# A nanobody against a Demequina YciI family protein

The target, a YciI family protein from Demequina (possibly one domain of it): MPAFLIAAHHRGDNPFNLAVDKDPVWADLVALDTDLREAGALIFSRGLHGPDATVSMRIASDLTLAEAPGPLQDEEHWLSGMWLLECADMDEALAWGRRAARAHRCDVEVRPFQGPIPGLTEAAHRASGR

The starting binder, a 117-residue nanobody: QVQLQESGGGLVQAGGSLRLSCKASGIIFSDFITTWYRQAPGKERELVALIDTSGRIATVDSVKGRFTISRDNVQNTVYLEMNNLKPEDTAVYYCNALQFHELLRYWGQGTQVTVSS

The predicted pose of the binder on its target:
């Protein structure tokens, strides 16, 4: 079963950040989690801290590192969390991606993994108790 | 085990000030969106203010300019500074901590704020 990343990205003006009341977001994400688990598609979901908690390391051609506070890319958009899915194909992953974007009120990227991930389904079933 | 412990409530005259504290154990507040809610007798619980994981804040219009939320990461404590208090601010105030991807949600026990006219 192929695996897909749904990467959540925030920006200062996305509907998630503009809405003060987060209870509707919570309810929609609980519903999404329920549906993902019923479909057997969810491997895990995790949130990440934002740019202020990020340190970047840039590698030079001589293999020296430059370390700096902040992300590698511009701070207007930042990776804020993820869902790791196992589902039939890219069309199914995109359908979940649309659900995730609406539920979280944030931008998402949907990206397939390179090749199969050995043992992933067994580990996910053991963690979910299925 | 996770505990959120509110303090700083009490009886105060209209126009007065209070500072509420919410101290956490078992979690680190900078990992969570922390929200102050309040509930007056016979009314629905309402959001007052929040601080997100990046330290960005939001307040509802009814308390804007009077209430300020802040976080002290060293003491693992979130505050609600309440100024120019009015009788309609009388309520039990609750601290809430929330993470969306992990679906974690924790509540404090509440602290009573009573504003006399």
């Amino acid at each position: 079963m192929p695996a897909f990343l749904i990467a959540a990205h925030h920006r200062g003006d996305n509907p998630f950040n503009l809405a003060v009341d987060k209870d509707p977001v919570w309810a929609d994400l609980v519903a999404l989690d329920t549906d993902l688990r019923e479909a057997g598609a969810l491997i895990f979901s995790r949130g990440l801290h934002g740019p202020d908690a990020t340190v970047s390391m840039r590698i030079a051609s001589d293999l020296t590192l430059a370390e700096a506070p902040g992300p590698l890319q511009d701070e207007e958009h930042w990776l804020s969390g993820m869902w790791l899915l196992e589902c039939a194909d890219m069309d199914e992953a995109l359908a979940w991606g649309r659900r995730a974007a609406r539920a979280h009120r944030c931008d998402v990227e949907v990206r397939p993994f390179q090749g199969p991930i050995p043992g992933l389904t067994e580990a996910a079933h053991r963690a979910s108790g299925r | 085990q996770v505990q959120l412990q509110e303090s700083g409530g009490g009886l105060v005259q209209a126009g007065g000030s209070l500072r509420l504290s919410c101290k956490a154990s078992g979690i680190i507040f900078s990992d969570f969106i922390t929200t102050w809610y309040r509930q007056a007798p016979g009314k629905e619980r309402e959001l007052v203010a929040l601080i997100d994981t990046s330290g960005r804040i939001a307040t509802v219009d009814s308390v804007k300019g009077r209430f300020t939320i802040s976080r002290d990461n060293v003491q693992n404590t979130v505050y609600l500074e309440m100024n120019n208090l009015k009788p309609e601010d009388t309520a039990v105030y609750y601290c809430n901590a929330l993470q969306f991807h992990e679906l974690l949600r924790y509540w404090g026990q509440g602290t009573q704020v009573t504003v006399s006219s």

The site on the target combines helix residues (including F16, K22, D23, W26, L29, V30, D33 and H104), strand residues (A8, S45 to G47, S80 to W83) and loop residues such as V20 and H49. The nanobody approaches it mainly through CDR3. Numbering is sequential along each chain, not by an antibody scheme.

All structures and effects on binding here come from a computer model's view of the interface, not from measurement. Each variant makes swaps in the binder and is compared with the template, the best design so far.

1. What happens when CDR3 takes both H101F and R105S? Result: Predicted affinity is about the same, so the template stays. H101 lies among the target's strands, hydrogen bonding to S45, H104 and the M82 backbone. Phenylalanine gives up the side-chain bonds but fills the same pocket, reaches A8 and bonds to S45 through its backbone. S105 still touches the target's W26 but loses the salt bridge to D23, against which the binder's Y37 now packs. The swaps may each be neutral, or they may offset one another.

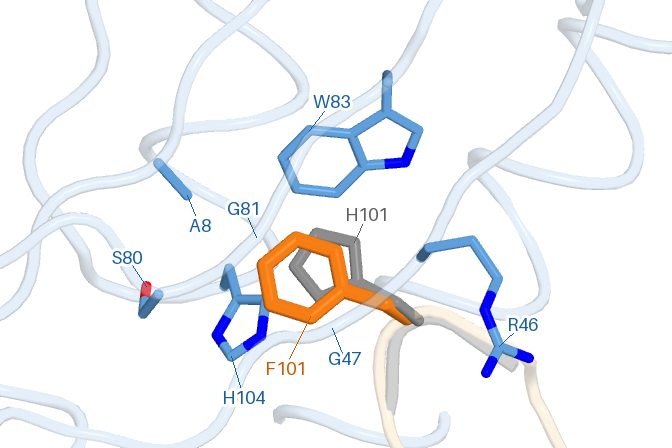
H101F is shown with the old side chain in gray, the new one in orange, and target residues including A8, W83 and H104 in blue. Each close-up shows one of several predicted models, with close polar atoms joined by dashes; only those that persist from model to model count as bonds in the text.

2. How does H101Y fare alone? Result: It is expected to make little difference, and is not kept. Tyrosine packs much as phenylalanine does, while also hydrogen bonding to the target's S80 and H104. The pocket appears to accept a larger aromatic ring, with no net reward for these bonds.

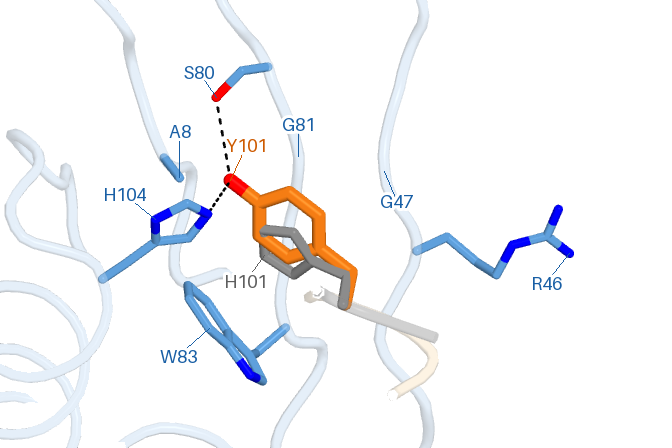
H101Y is shown among target residues A8, S80, W83 and H104.

3. What follows from D31S in CDR1 with L103G in CDR3? Result: The pair is predicted to diminish binding and is dropped. In the template, D31 hydrogen bonds to the target's H49, and L103 lies against W26, L29, V30 and D33 on a helix. The variant cannot be placed reliably on the target. Glycine removes a hydrophobic side chain and serine shortens a polar one, so either could be responsible.

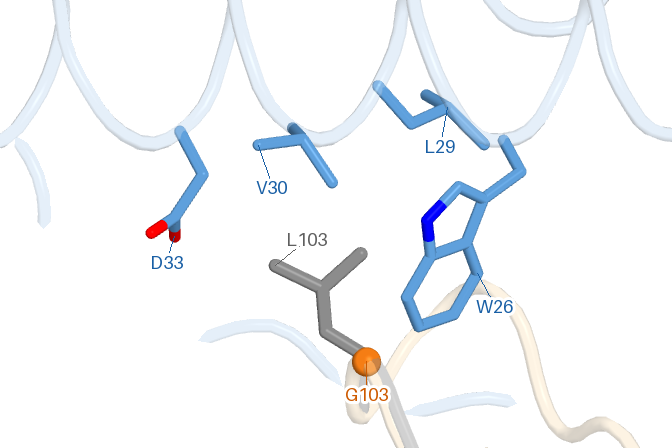
L103G, laid onto the template's pose, is shown with target residues W26, L29, V30 and D33.

4. What about S30G in CDR1 with H101R? Result: Predicted affinity decreases, leaving the template unchanged. No dependable binding arrangement emerges. S30 bonds to the target's H49 through its backbone, which glycine could in principle still do. Arginine brings a long, charged chain to a ring-holding pocket beside the target's R46, making it the likelier cause, though it is not tested alone.

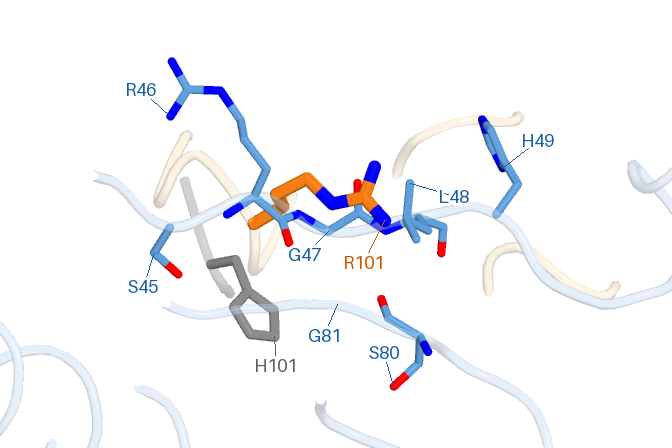
H101R, laid onto the template's pose, is shown near target residues S45, R46, G47 and S80.

5. How does D52E in CDR2 combine with H101F? Result: The combination is predicted to boost binding and becomes the template. D52 has no steady partner, whereas glutamate, one carbon longer, forms a salt bridge with the target's K22. F101 packs between the strand residues and the target's H104, again reaching A8. Added charge pairing and fuller packing are both plausible contributors, and neither swap is isolated.

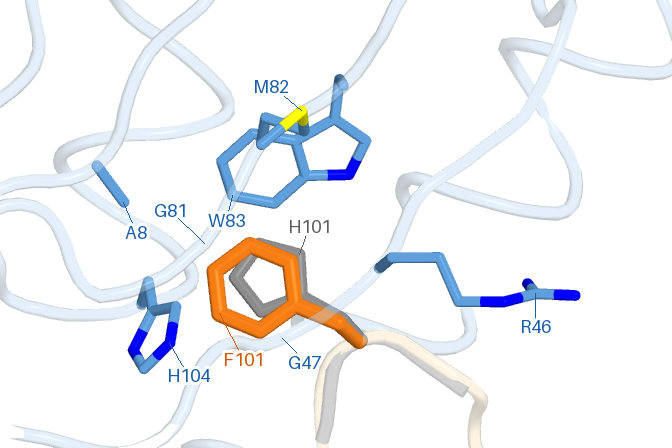
H101F is shown with target residues including A8, M82, W83 and H104.

6. What do F100Y and L103G do together in CDR3? Result: They are expected to hurt, and neither is retained. F100 contacts the target's F16, K22, V25, W26 and L29. Tyrosine loses K22 and V25 and picks up H104. G103 gives up the leucine's hold on L29, V30 and D33 and only grazes W26, while the binder's I33 loses contact with F16. Thinner coverage of this hydrophobic surface probably explains the decline.

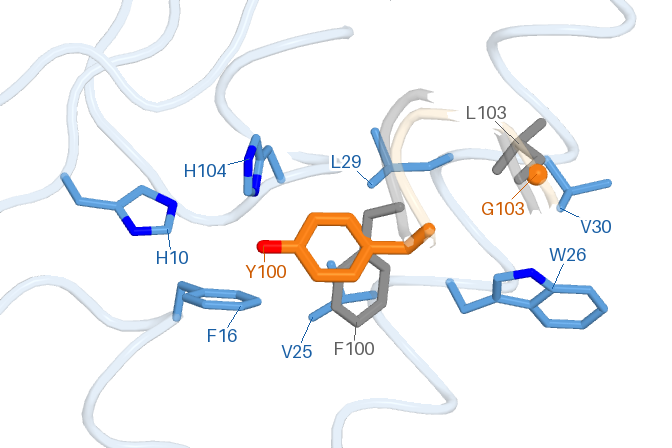
F100Y and L103G are shown with target residues including F16, W26, L29 and V30.

7. What is the effect of F101Q? Result: Predicted affinity decreases sharply, so F101 stays. The ring's packing against the target's strands and H104 gives way to a complex that cannot be modelled with confidence. Histidine and tyrosine are both accommodated here, so the likely problem is less glutamine's polarity than its lack of a flat, rigid ring.

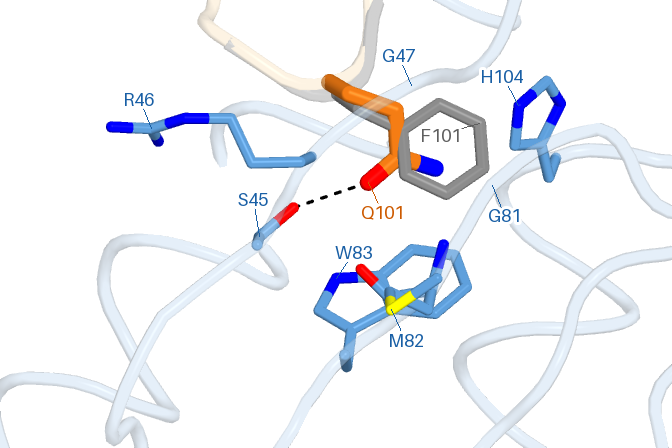
F101Q is shown with target residues including R46, M82, W83 and H104.

8. What if F100Y is paired with F101Y? Result: This is predicted to diminish binding greatly, and the template stands. Each phenylalanine, one against the target's helices and one in its strand pocket, gains a hydroxyl, and the binder's position becomes uncertain. Y101 is tolerated in variant 2, so suspicion falls on Y100 or on crowding between the two, but the cause is unresolved.

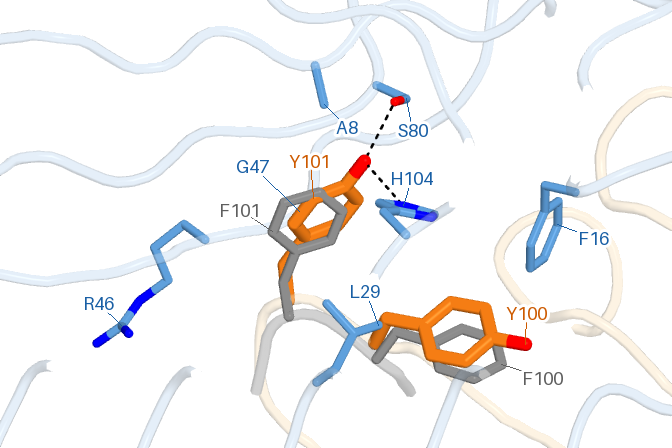
F100Y and F101Y are shown with target residues including A8, F16, L29 and H104.

9. How does R105I perform at the end of CDR3? Result: It is expected to hurt badly and is discarded. Arginine pairs with the target's D23 and lies against W26; with isoleucine, no reliable complex is found. The missing salt bridge may not be the whole story, since variant 1 also lacks it and holds level. Isoleucine's branched, nonpolar shape may suit this spot less well than a small, polar serine.

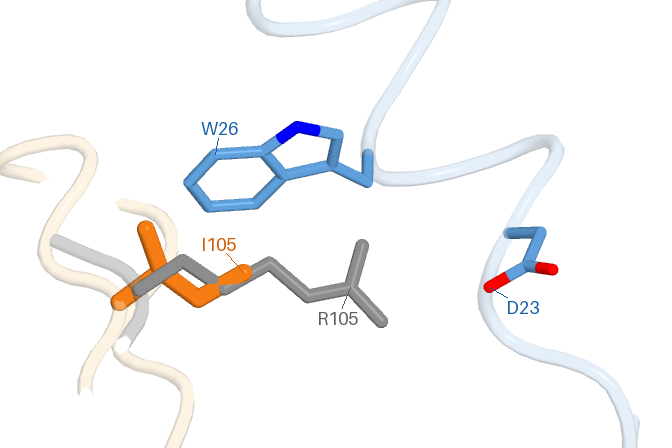
R105I is shown with target residues D23 and W26.

10. What does L103G do by itself? Result: Predicted affinity falls steeply, and leucine remains. Without the side chain that covers the target's L29, V30 and D33, the binder has no well-defined placement. Lost packing and a floppier loop are both likely causes. This swap could account for the declines in variants 3 and 6, though the contacts do not explain why those are milder.

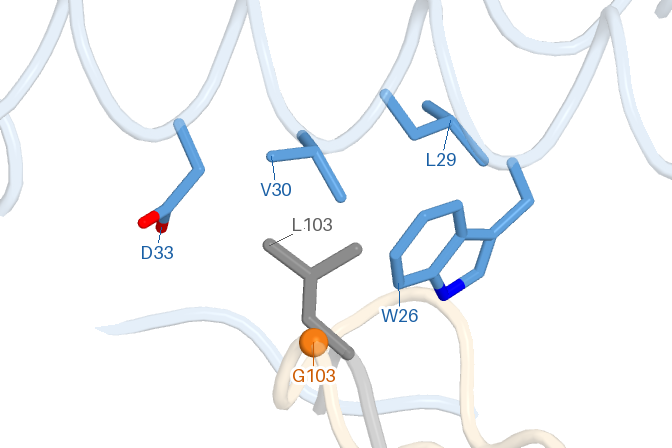
L103G is shown with target residues W26, L29, V30 and D33.

11. What comes of E52D with R105E? Result: A large decrease in affinity is predicted, so both are set aside. The template's E52 and R105 form salt bridges with the target's K22 and D23 respectively, and the variant yields no trustworthy arrangement. The starting design docks with D52, which suggests that the greater harm comes from placing glutamate near the negatively charged D23.

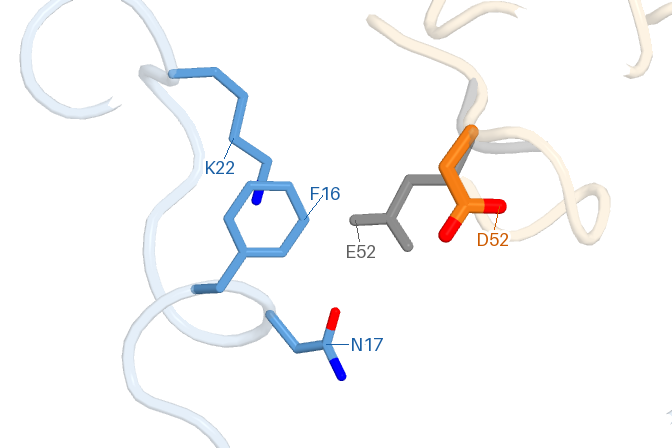
E52D, laid onto the template's pose, is shown with target residues F16, N17 and K22.

12. How does the pocket respond to F101P? Result: The swap is predicted to diminish binding and is not adopted. Proline touches only the target's R46 and W83, and the backbone hydrogen bond to S45 disappears. Its small ring probably leaves the pocket underfilled, and it has no backbone NH to donate. The contacts do not show why it fares less badly than glutamine.

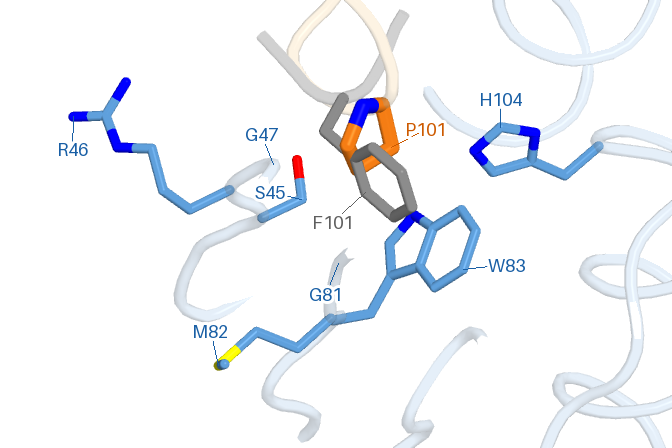
F101P is shown with target residues including S45, R46 and W83.

13. What does L103I change? Result: Predicted affinity increases, making this the new template. Isoleucine keeps the contacts with the target's L29, V30 and D33 and adds W26, which leucine had stopped touching in the outgoing template. Elsewhere, the binder's T53 meets the target's H49, while I33 leaves F16. The same bulk, branched differently, may fit the helix a little better in this setting.

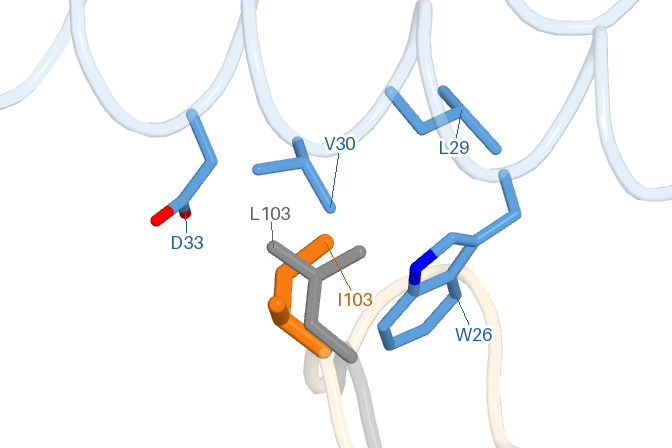
L103I is shown with target residues W26, L29, V30 and D33.

14. What happens with L98M and F100L in CDR3? Result: Together they are expected to help, and both enter the template. M98 keeps the leucine's contact with the target's W26 and extends to K22. L100 holds F16, W26 and L29 but lets go of K22 and V25. Flexible methionine may take up space that the smaller leucine frees, so the credit cannot be divided.

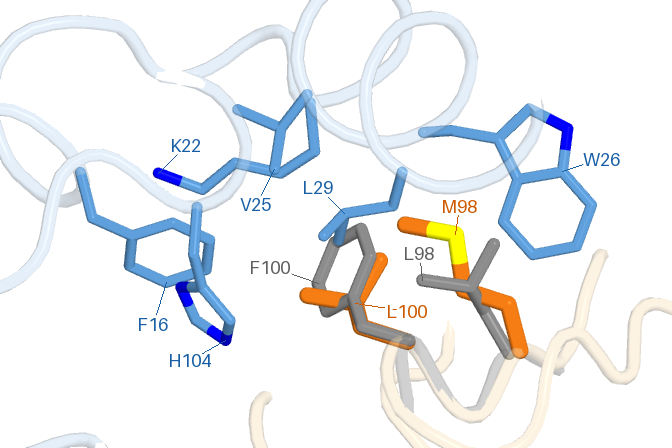
F100L and L98M are shown with target residues including F16, K22, W26 and L29.

15. How does S30R fare with I103L? Result: No appreciable change in binding is predicted, and the template is kept. Serine and arginine at position 30 both merely brush the target's H49. L103 now contacts W26, L29, V30 and D33, just as isoleucine does, suggesting that isoleucine's earlier advantage depends on its surroundings.

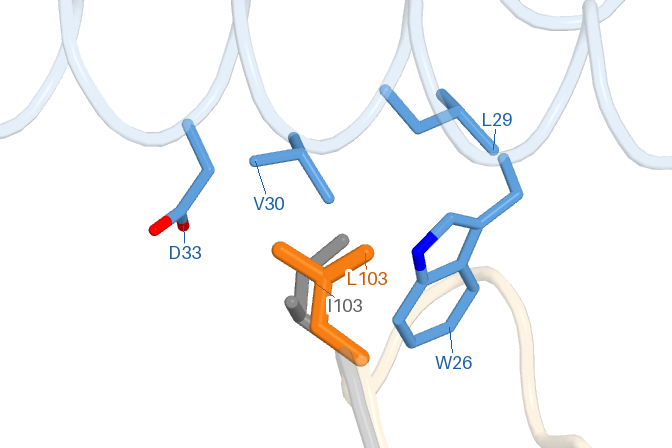
I103L is shown with target residues W26, L29, V30 and D33.

The best design overall is variant 14, carrying D52E, L98M, F100L, H101F and L103I: QVQLQESGGGLVQAGGSLRLSCKASGIIFSDFITTWYRQAPGKERELVALIETSGRIATVDSVKGRFTISRDNVQNTVYLEMNNLKPEDTAVYYCNAMQLFEILRYWGQGTQVTVSS

Its interface is modelled with confidence, and its predicted binding is far better than the starting design's. The salt bridge from E52 to the target's K22 is no longer among its steady contacts, so the lasting role of that swap is uncertain.

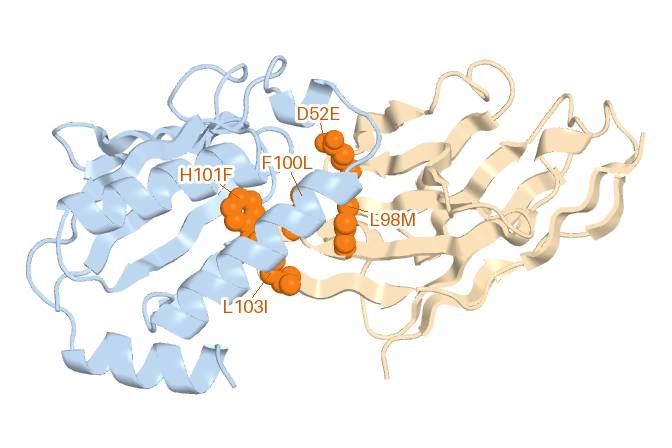
The final complex is shown with the target in pale blue, the binder in pale orange, and side chains that differ from the start as orange spheres.

## What this target wants from a binder

The predictions favor an interface carried by CDR3. Binder position 101 needs an aromatic ring in the pocket formed by the target's strands and H104. Position 103 needs a branched hydrophobic side chain, isoleucine or leucine, against the helix bearing W26, L29 and V30. Methionine at 98 with leucine at 100 is the preferred pairing over the target's F16, K22 and W26.

Around this core, the best model pairs the binder's R105 with the target's D23, and E102 with R46. The binder's D31, Y37 and R56 hydrogen bond to the target's H49, D23 and N17 respectively, while L47, L50 and A58 cover V20. Most of these supporting positions are untested.

The predictions argue against glycine at 103, glutamine or proline at 101, and isoleucine at 105. Tyrosine at 100, arginine at 101 and glutamate at 105 also look unfavorable, although each appears only alongside another swap.